Mutational analysis of an antibody Fv against Mortality factor 4-like protein 1

The target is Mortality factor 4-like protein 1 from Trichonephila inaurata madagascariensis.

Target sequence (residues cited without a prefix): MSALPGEKVLCYHGPLLHHAICLRAKIENNRDEYFIHYTGWSPRWDEWVIGSSVYKYNEHNLRKQKKLEKINK

Starting Fv (heavy chain H: and light chain L:, each numbered sequentially): VH: QVQLVQSGAEVKKPGSSVKVSCRASGGTSDIFTISWVRQAPGQGLEWMGGIIFTVGDTHYAQKFQGRVTITADASTSTAYMELSSLRSEDTAVYYCARDDLVVDSTTGRLIWPTGYWGQGTLVTVSS VL: AIRMTQSPSSVSASVGDRVTITCRASQSVSNKLAWYQQKPGKAPKLLIYSASSLQSGVPSRFSGSGSGTDFTLTISSLQPEDFATYYCQQDSKYPSTFGPGTKVDIK

Folding the sequences together gives this model.
């Protein structure tokens, strides 16, 4: 759940996990929040998200991403 | 507020490269984008690419992929655009433009003020 | 890349006229559309962002509307200083793309 500025992550936008970059992190209301840039998207979609939306970039979570894509086709 | 000052006009031969600089002053945001937009004489605006300054993430229009490189130097608050393998049709004014990524804290939505543009740099490609 | 078109390519109008410029995207850009004014020899100036939001310092005679693929810039009462070329830009998807421009001449 801990992501650093510059770190590659996976982040929910709607029902799917997207490749993303964490641009900034903060603690708000005792919760981690991350400023997210979605890879390949315009910066106009960059947003603060709650930490539960952000996943480490690893093989386990990449398999989850592909499963979500299959389910939501 | 934010001022963007670009390097001076250049005259280049076909096949060479040009590197245009864009130095920012006056801004307080540490997360912003720099985009490069060119305009050939009598023509419209053409987006070339951009960089997210804090992390160095870049994206280029496919037309320029392989010929353009956009970089940034945080220590000098300067972005660069290098265009290689120049041809006469690359003759244009090259602009840098800056977006501060400012977010409404209540909605989480980005406020979009692409209101900062450099003065432009004329690059002339001729033999 | 998302293709942007503008209509008309040029217009000649009198001071006080209402001028309407349209912009169409080849696919949805949501509200990630901006309008710029450019005068000869100058950098573009942002007028409207997010399709309909007026940039600070821009006269209220300028307004924007639309969402998705069809957008309109309106100048409610044309002034002599509005002689310029106007561009739309989508910034929803890479690569960002501009419309070809609409030249407004004061008659």
């Amino acid at each position: 759940m801990s992501a650093l500025p510059g770190e590659k992550v996976l982040c929910y936008h709607g029902p799917l996990l997207h490749h993303a970059i964490c641009l900034r992190a903060k603690i708000e209301n005792n919760r981690d929040e991350y400023f997210i840039h979605y890879t390949g998207w315009s910066p106009r979609w960059d947003e603060w998200v709650i930490g539960s939306s952000v996943y480490k970039y690893n093989e386990h979570n990449l398999r989850k991403q592909k499963k979500l894509e299959k389910i939501n086709k | 507020q934010v001022q963007l000052v670009q390097s001076g006009a250049e005259v280049k031969k076909p096949g060479s490269s040009v590197k245009v600089s864009c130095r920012a002053s006056g801004g307080t945001s540490d997360i912003f984008t720099i985009s490069w937009v060119r305009q050939a004489p009598g023509q419209g605006l053409e987006w070339m690419g951009g960089i997210i300054f804090t992390v160095g993430d870049t994206h280029y229009a496919q037309k320029f992929q392989g010929r353009v490189t956009i970089t940034a130097d945080a220590s000098t608050s300067t972005a660069y655009m290098e265009l290689s393998s120049l041809r006469s049709e690359d003759t244009a004014v090259y602009y840098c433009a800056r977006d501060d990524l400012v977010v409404d804290s209540t909605t989480g939505r980005l406020i979009w003020p692409t209101g900062y543009w450099g003065q432009g740099t004329l690059v002339t490609v001729s033999s | 890349a998302i293709r942007m078109t503008q209509s008309p390519s040029s217009v000649s109008a009198s001071v006080g006229d209402r001028v309407t410029i349209t912009c169409r995207a080849s696919q949805s850009v949501s509200n990630k559309l901006a309008w710029y004014q450019q005068k000869p020899g100058k950098a573009p100036k942002l007028l409207i962002y997010s399709a309909s939001s007026l940039q600070s310092g821009v006269p209220s005679r300028f307004s924007g509307s639309g969402s998705g693929t069809d957008f309109t810039l309106t100048i409610s009462s044309l002034q002599p200083e509005d002689f310029a070329t106007y561009y739309c830009q989508q910034d929803s998807k890479y690569p960002s793309t501009f419309g070809p421009g609409t030249k407004v001449d004061i008659k």

All structures here are modeled, and every effect on binding is a prediction drawn from them rather than a measurement.

The first variant, H:D57E + L:K32F, comes out far ahead of the starting design in the prediction. H:Asp57, in CDR-H2, forms a hydrogen bond with the target's His37. Glutamate, one methylene longer, keeps that bond and also reaches the backbone of Gly40. In CDR-L1, L:Phe32 lies against Arg44 and Trp45 as the lysine does, but probably suits them better because it offers a flat ring and puts no positive charge beside the arginine. H:Leu110 also gains contact with Trp48. The share owed to each mutation is unknown, and both are carried forward in the best design so far.

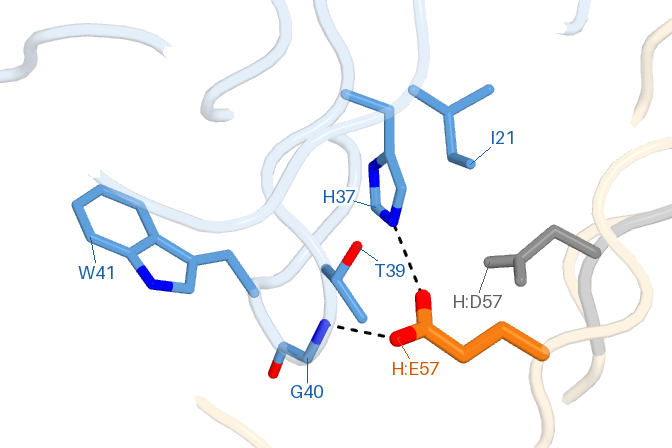
H:D57E beside His37 and Gly40, with the old side chain in gray, the new one in orange and target residues in blue. Dashes in these pictures mark polar contacts in a single prediction; the text counts only contacts that most of the models share.

H:T33R + H:L101I + L:Y94G is expected to reduce affinity sharply and is not kept. In CDR-L3, the ring of L:Tyr94 covers the target loop of Gly40, Trp41 and Ser42, whereas glycine only grazes Gly40. H:Arg33 in CDR-H1 retains the threonine's contact with Pro43 but brings a like charge near Arg44. In CDR-H3, H:Ile101 still meets Phe35, although H:Leu110 loses Trp48. Lost packing and charge repulsion are both plausible causes, and a new hydrogen bond from L:Asp91 to Ser42 apparently cannot compensate.

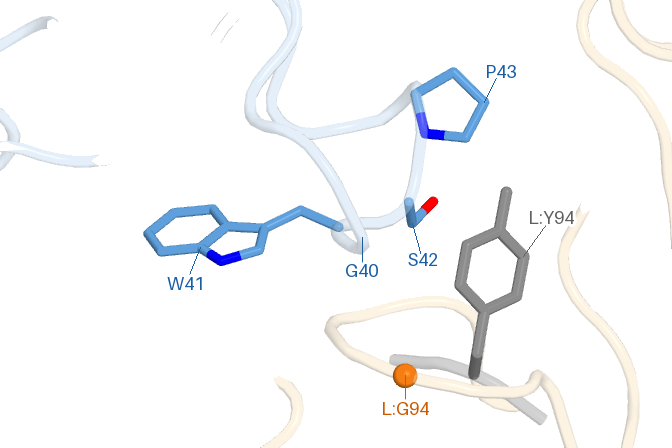
L:Y94G with target residues Gly40, Trp41, Ser42 and Pro43.

With H:D99G + H:L101R + L:F32D, the prediction falls far behind the best design so far. The variant has no reliable bound arrangement, so only the old contacts can guide interpretation. Glycine cannot form the salt bridge that H:Asp99 in CDR-H3 makes with Arg44, and aspartate lacks the ring that L:Phe32 sets against Arg44 and Trp45. H:Arg101 also places a charge at a formerly hydrophobic position. Any of these changes could contribute.

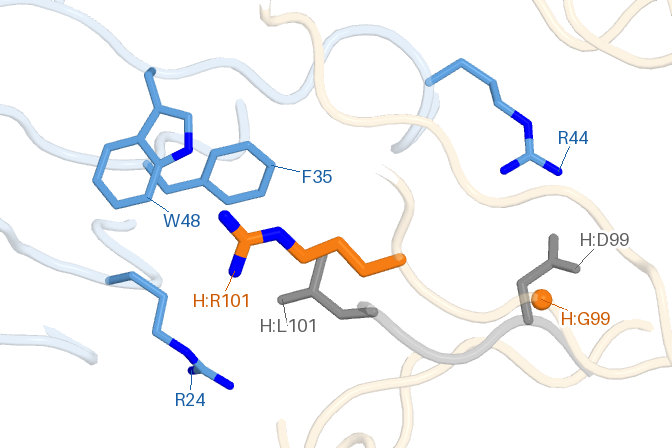
H:L101R and H:D99G near Phe35 and Arg44, with the variant superimposed on the earlier design's pose.

A large reduction in affinity is expected for H:D30Q + L:S30L + L:S92T, which also cannot be placed on the target with confidence. Before mutation, H:Asp30 pairs with Arg24, L:Ser30 rests against Trp45, and L:Ser92 makes a backbone hydrogen bond to that tryptophan. Glutamine gives up the salt bridge, while leucine and the branched threonine may crowd Trp45, although these effects cannot be separated.

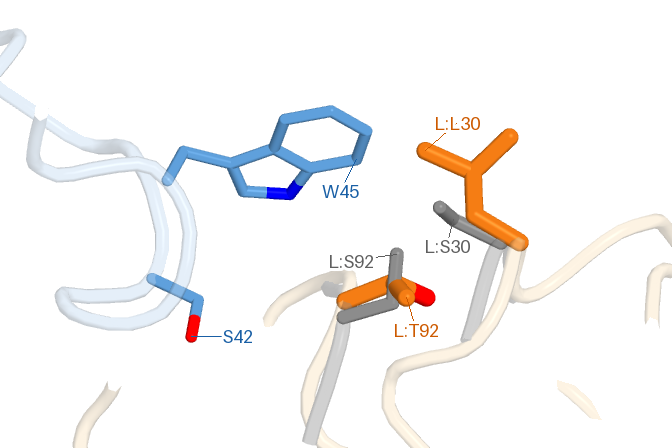
L:S92T and L:S30L near Ser42 and Trp45, overlaid on the earlier design's pose.

The pair H:I31Q + H:I52P comes out far behind in the prediction and yields no trustworthy model of the complex. It removes the nonpolar side chains of H:Ile31, which touches Arg24, and H:Ile52, which touches Pro43. Proline also restricts the backbone and might reshape CDR-H2, but this remains conjecture.

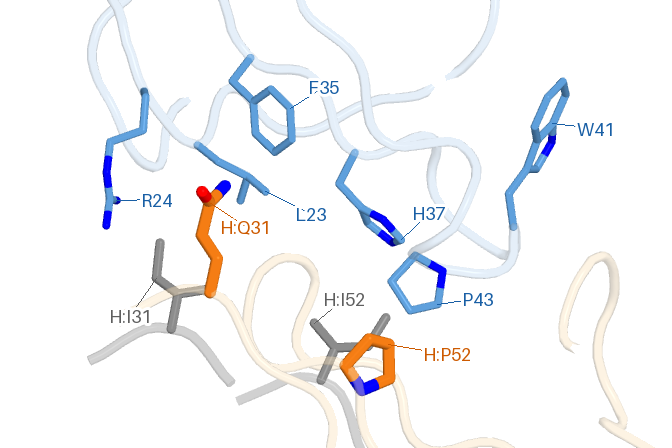
H:I31Q and H:I52P near Arg24, His37 and Pro43, placed on the earlier design's pose.

H:T33F + H:I52L + H:T114V is expected to reduce affinity. H:Phe33 contacts Pro43 just as threonine does, while leucine at H:52 shifts that position's packing from Pro43 to His37. The faint contact of H:Thr114 with Arg44 disappears with valine, and L:Tyr94 loses Gly40. The bulkier ring and altered branching may disturb the fit around Pro43, and the variant is set aside.

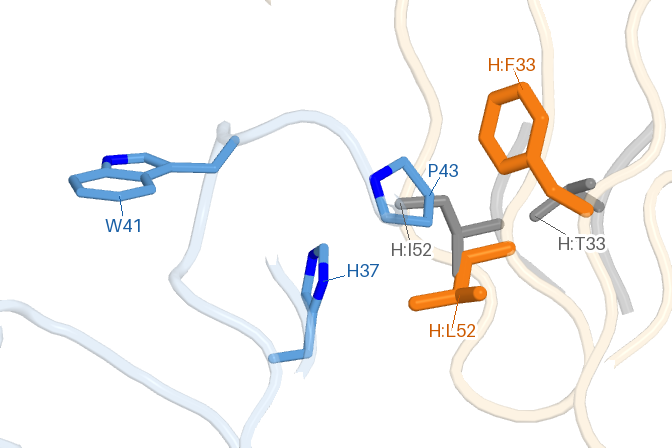
H:I52L and H:T33F with His37, Trp41 and Pro43.

The prediction puts H:L110F + L:S30I + L:F32L far behind. In CDR-H3, H:Leu110 lies against Arg24, Phe35 and Trp48. Phenylalanine keeps Phe35 but exchanges the others for Arg44, Trp45 and Asp46, while H:Val103 gains Phe35 and H:Trp112 loses Pro43. Both light-chain positions keep their partners, though L:32 is no longer aromatic. A displaced CDR-H3 or the missing ring could account for the result, which shows that a broad set of contacts need not mean a good fit.

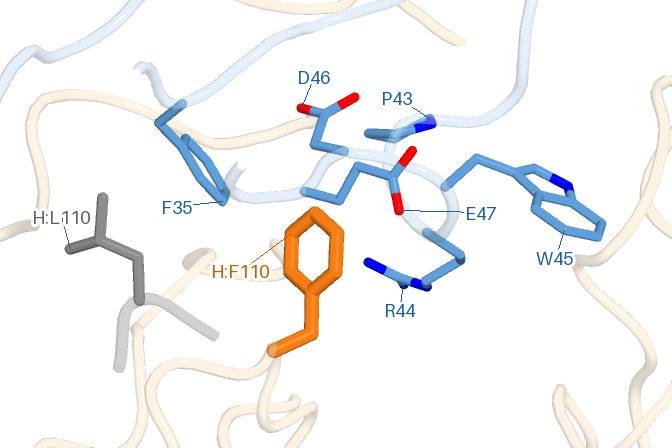
H:L110F near Phe35, Arg44, Trp45 and Asp46, with the old binder superimposed on the new pose.

H:I31M + H:I52N + H:V103I is expected to enhance affinity. The flexible H:Met31 lies on Leu23, where isoleucine touches Arg24, and H:Ile103 reaches Phe35, where the shorter valine has no stable partner. H:Asn52 only brushes His37 and Pro43, giving up the isoleucine's packing on Pro43, and H:Thr33 loses that proline too. In exchange, H:Thr54 meets Leu23, and both H:Val55 and H:Glu57 settle against His37. The gain plausibly reflects better coverage of the target's strands, though no single mutation can be credited. All three are carried forward in the new best design so far.

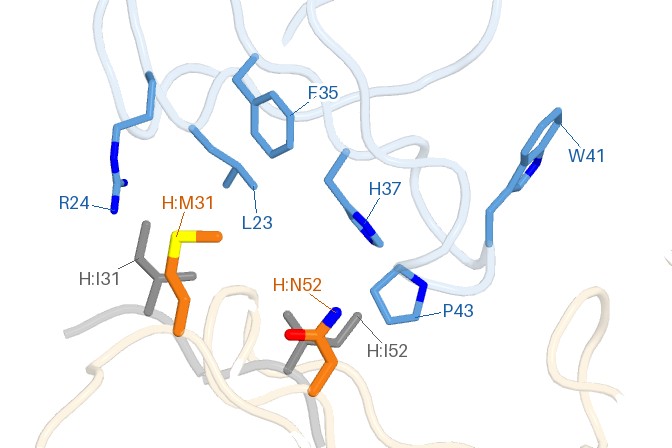
H:I31M and H:I52N with Leu23, Arg24, His37 and Pro43.

Against this design, H:D30S + H:D99E + L:K93S comes out about level in the prediction and is not adopted. H:Glu99 preserves the salt bridge to Arg44, suggesting that either acidic side chain can serve. Neither H:30 nor L:93 engages the target consistently in this background, before or after mutation. An added contact between H:Ile103 and Arg24 brings no evident benefit.

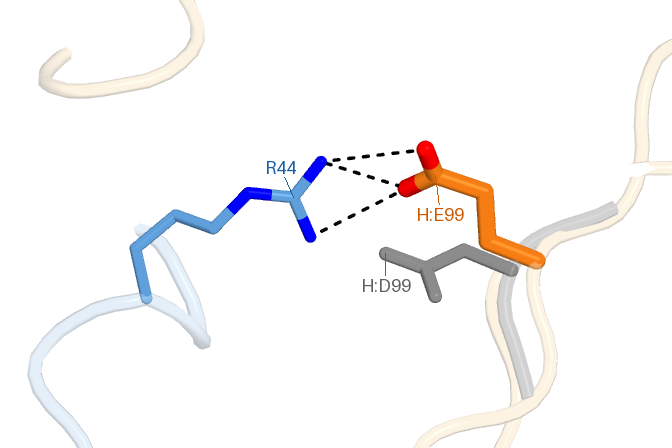
H:D99E beside the target's Arg44.

H:D30S + H:D99E, without the light-chain mutation, leaves expected affinity essentially unchanged. H:Glu99 again pairs with Arg44, H:Ser30 has no steady partner, and H:Ile103 gains Arg24. The resemblance to the preceding variant implies that lysine or serine at L:93 makes little difference.

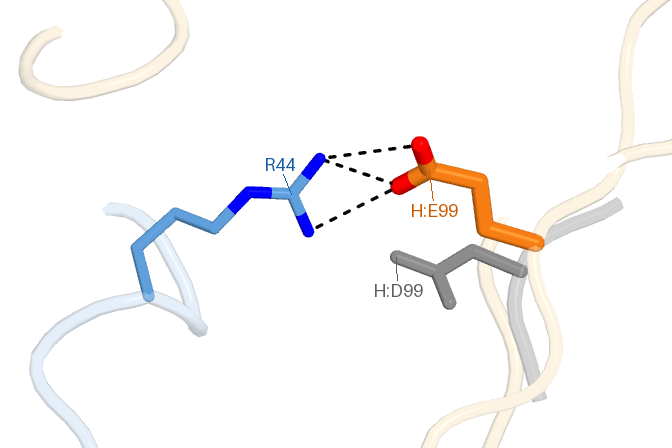
Old and new side chains of H:D99E with Arg44.

H:N52S + H:G108R + H:R109M comes out behind in the prediction. H:Gly108 in CDR-H3 only skims Trp48, whereas arginine forms a salt bridge with Glu33 but also approaches the positive Lys26. H:Ser52 loses the asparagine's marginal contacts, H:109 has no stable contact with either side chain, and H:Met31 gains Arg24. Repulsion or the loss of glycine's backbone freedom may outweigh the new salt bridge, though the other mutations could share the cost.

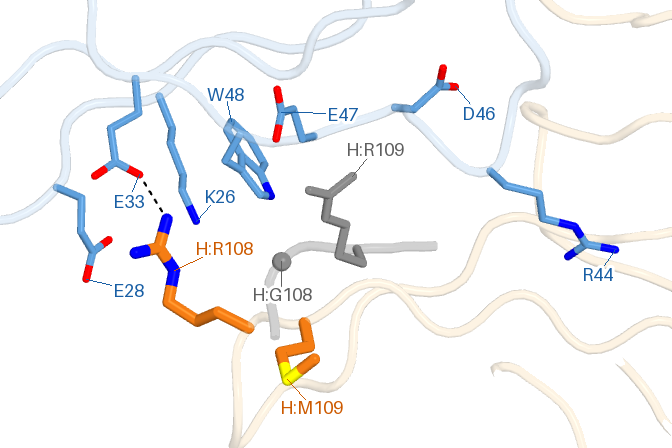
H:G108R and H:R109M with Lys26, Glu33 and Trp48.

For H:D99E + L:K93S, the prediction shows no appreciable change. Glutamate takes over the aspartate's salt bridge with Arg44, and L:93 still has no lasting target contact. Since H:Asp30 is retained here, tolerance of the longer acid does not seem to depend on H:D30S.

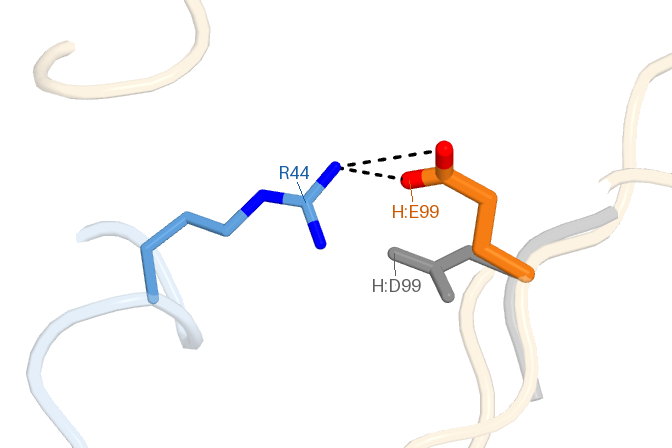
The H:D99E site and target residue Arg44.

H:V55K + L:S92K is expected to reduce affinity greatly, and its position on the target is too uncertain to assign contacts. In the best design so far, H:Val55 fits against Ile21 and His37, and L:Ser92 makes its backbone hydrogen bond with Trp45. A long, charged lysine is probably hard to accommodate in place of these compact residues, but either site or both could be responsible.

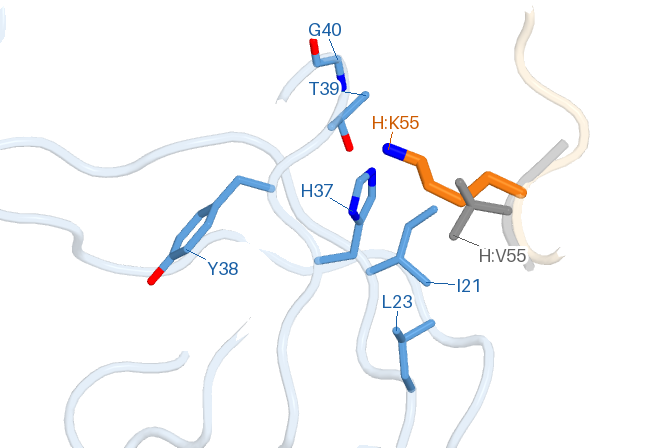
H:V55K near Ile21, Leu23 and His37, overlaid on the earlier design's pose.

H:D99E + H:T106D roughly ties with the best design so far in the prediction and is not retained. The salt bridge to Arg44 persists, and H:106 in CDR-H3 makes no steady target contact as threonine or aspartate. The extra negative charge appears to add nothing without a partner.

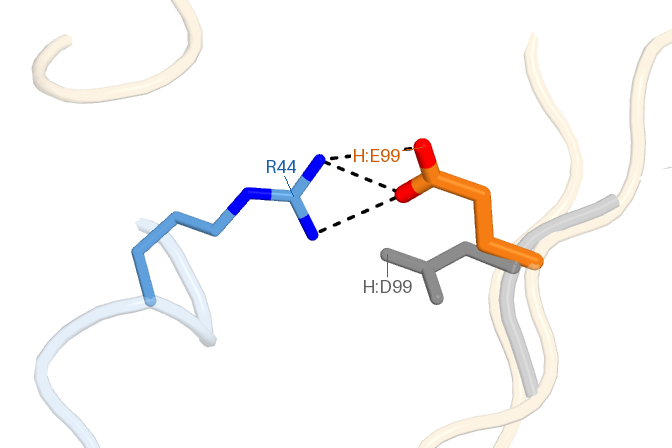
Arg44 alongside the mutation H:D99E.

H:E57D + L:F32K, which restores two starting residues, is expected to reduce affinity. H:Glu57 lies against His37 and hydrogen bonds to both it and the Gly40 backbone, whereas aspartate scarcely reaches either. L:Lys32 still contacts Arg44 and Trp45 and even adds a hydrogen bond to the Arg44 backbone, while H:Met31 gains Arg24. The glutamate and phenylalanine are thus favored in a second background, again as a pair, probably for their reach and aromatic surface.

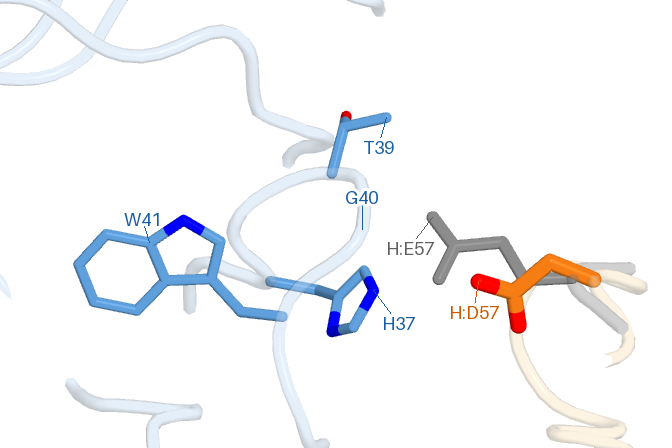
H:E57D with His37, Thr39, Gly40 and Trp41.

The variant H:N52P + H:D99Y falls far behind in the prediction. Tyrosine makes only glancing contact with Arg44 and cannot replace the aspartate's charge. H:Pro52 packs against Pro43 more fully than asparagine, and L:Ser92 adds a hydrogen bond to Trp45. However, H:Thr54 leaves Leu23, and H:Glu57 loses its packing on His37 and its bond to Gly40. The missing salt bridge and a less well seated CDR-H2 are both likely contributors.

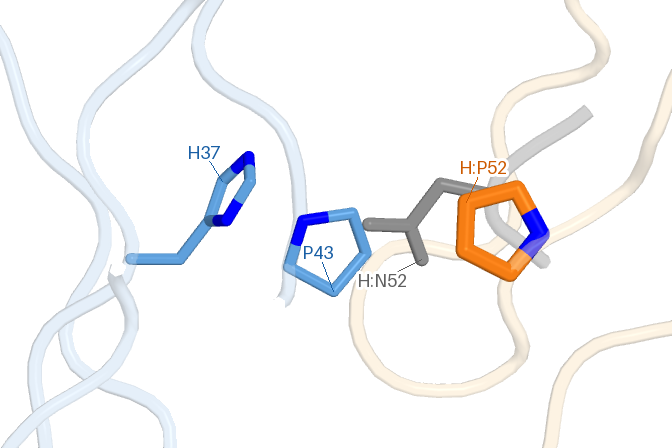
H:N52P with His37 and Pro43.

H:V55L + H:D99S is expected to reduce affinity by a wide margin. H:Ser99 offers Arg44 a neutral hydrogen bond in place of a salt bridge, and H:Leu55 keeps His37 but trades Ile21 for Leu23. H:Thr54 and H:Glu57 lose the same contacts as in the preceding variant. Both variants alter CDR-H2 while removing the acid at H:99, so either kind of change might cause that loosening.

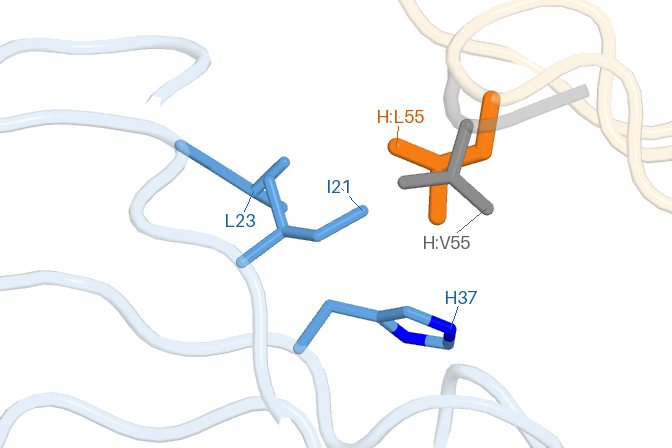
H:V55L with Ile21, Leu23 and His37.

The best design overall carries H:I31M + H:I52N + H:D57E + H:V103I + L:K32F. It comes out far ahead of the starting Fv in the prediction, and its interface is modeled with moderate confidence.

Final sequence: VH: QVQLVQSGAEVKKPGSSVKVSCRASGGTSDMFTISWVRQAPGQGLEWMGGINFTVGETHYAQKFQGRVTITADASTSTAYMELSSLRSEDTAVYYCARDDLVIDSTTGRLIWPTGYWGQGTLVTVSS VL: AIRMTQSPSSVSASVGDRVTITCRASQSVSNFLAWYQQKPGKAPKLLIYSASSLQSGVPSRFSGSGSGTDFTLTISSLQPEDFATYYCQQDSKYPSTFGPGTKVDIK

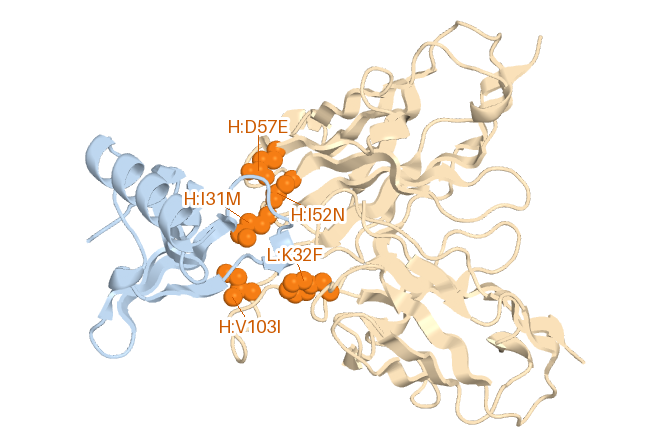
The final complex, with the target in pale blue, the binder in pale orange and side chains that differ from the start as orange spheres.

The predictions favor a binder that surrounds the target's helical Arg44 and Trp45 with acidic and aromatic side chains. H:Asp99 and L:Asp91 form salt bridges with Arg44, H:Trp112 lies against it, and L:Phe32 spans both residues. Aspartate and glutamate appear interchangeable at H:99, whereas every variant lacking an acid there falls far behind, though always with other mutations present. Small serines at L:30 and L:92 flank Trp45, H:Leu101 meets Pro43, and the large ring of L:Tyr94 covers the loop from Gly40 to Ser42.

On the target's strands, the favored side chains are mostly nonpolar and moderate in size: H:Met31 and H:Thr54 at Leu23, H:Val55 at Ile21 and His37, and H:Ile103 and H:Leu110 at Phe35. At H:57, the preferred designs have a glutamate long enough to link His37 with the Gly40 backbone.

Because the mutations come in groups, the cautions are inferences. The predictions disfavor variants that add positive charge near Arg44 or Lys26, put lysine at H:55 and L:92, enlarge the serines beside Trp45 or the leucine at H:110, remove the rings at L:32 or L:94, or place proline at H:52. The changes tried at L:93 and H:106, which lack steady target contacts, offer no predicted gain.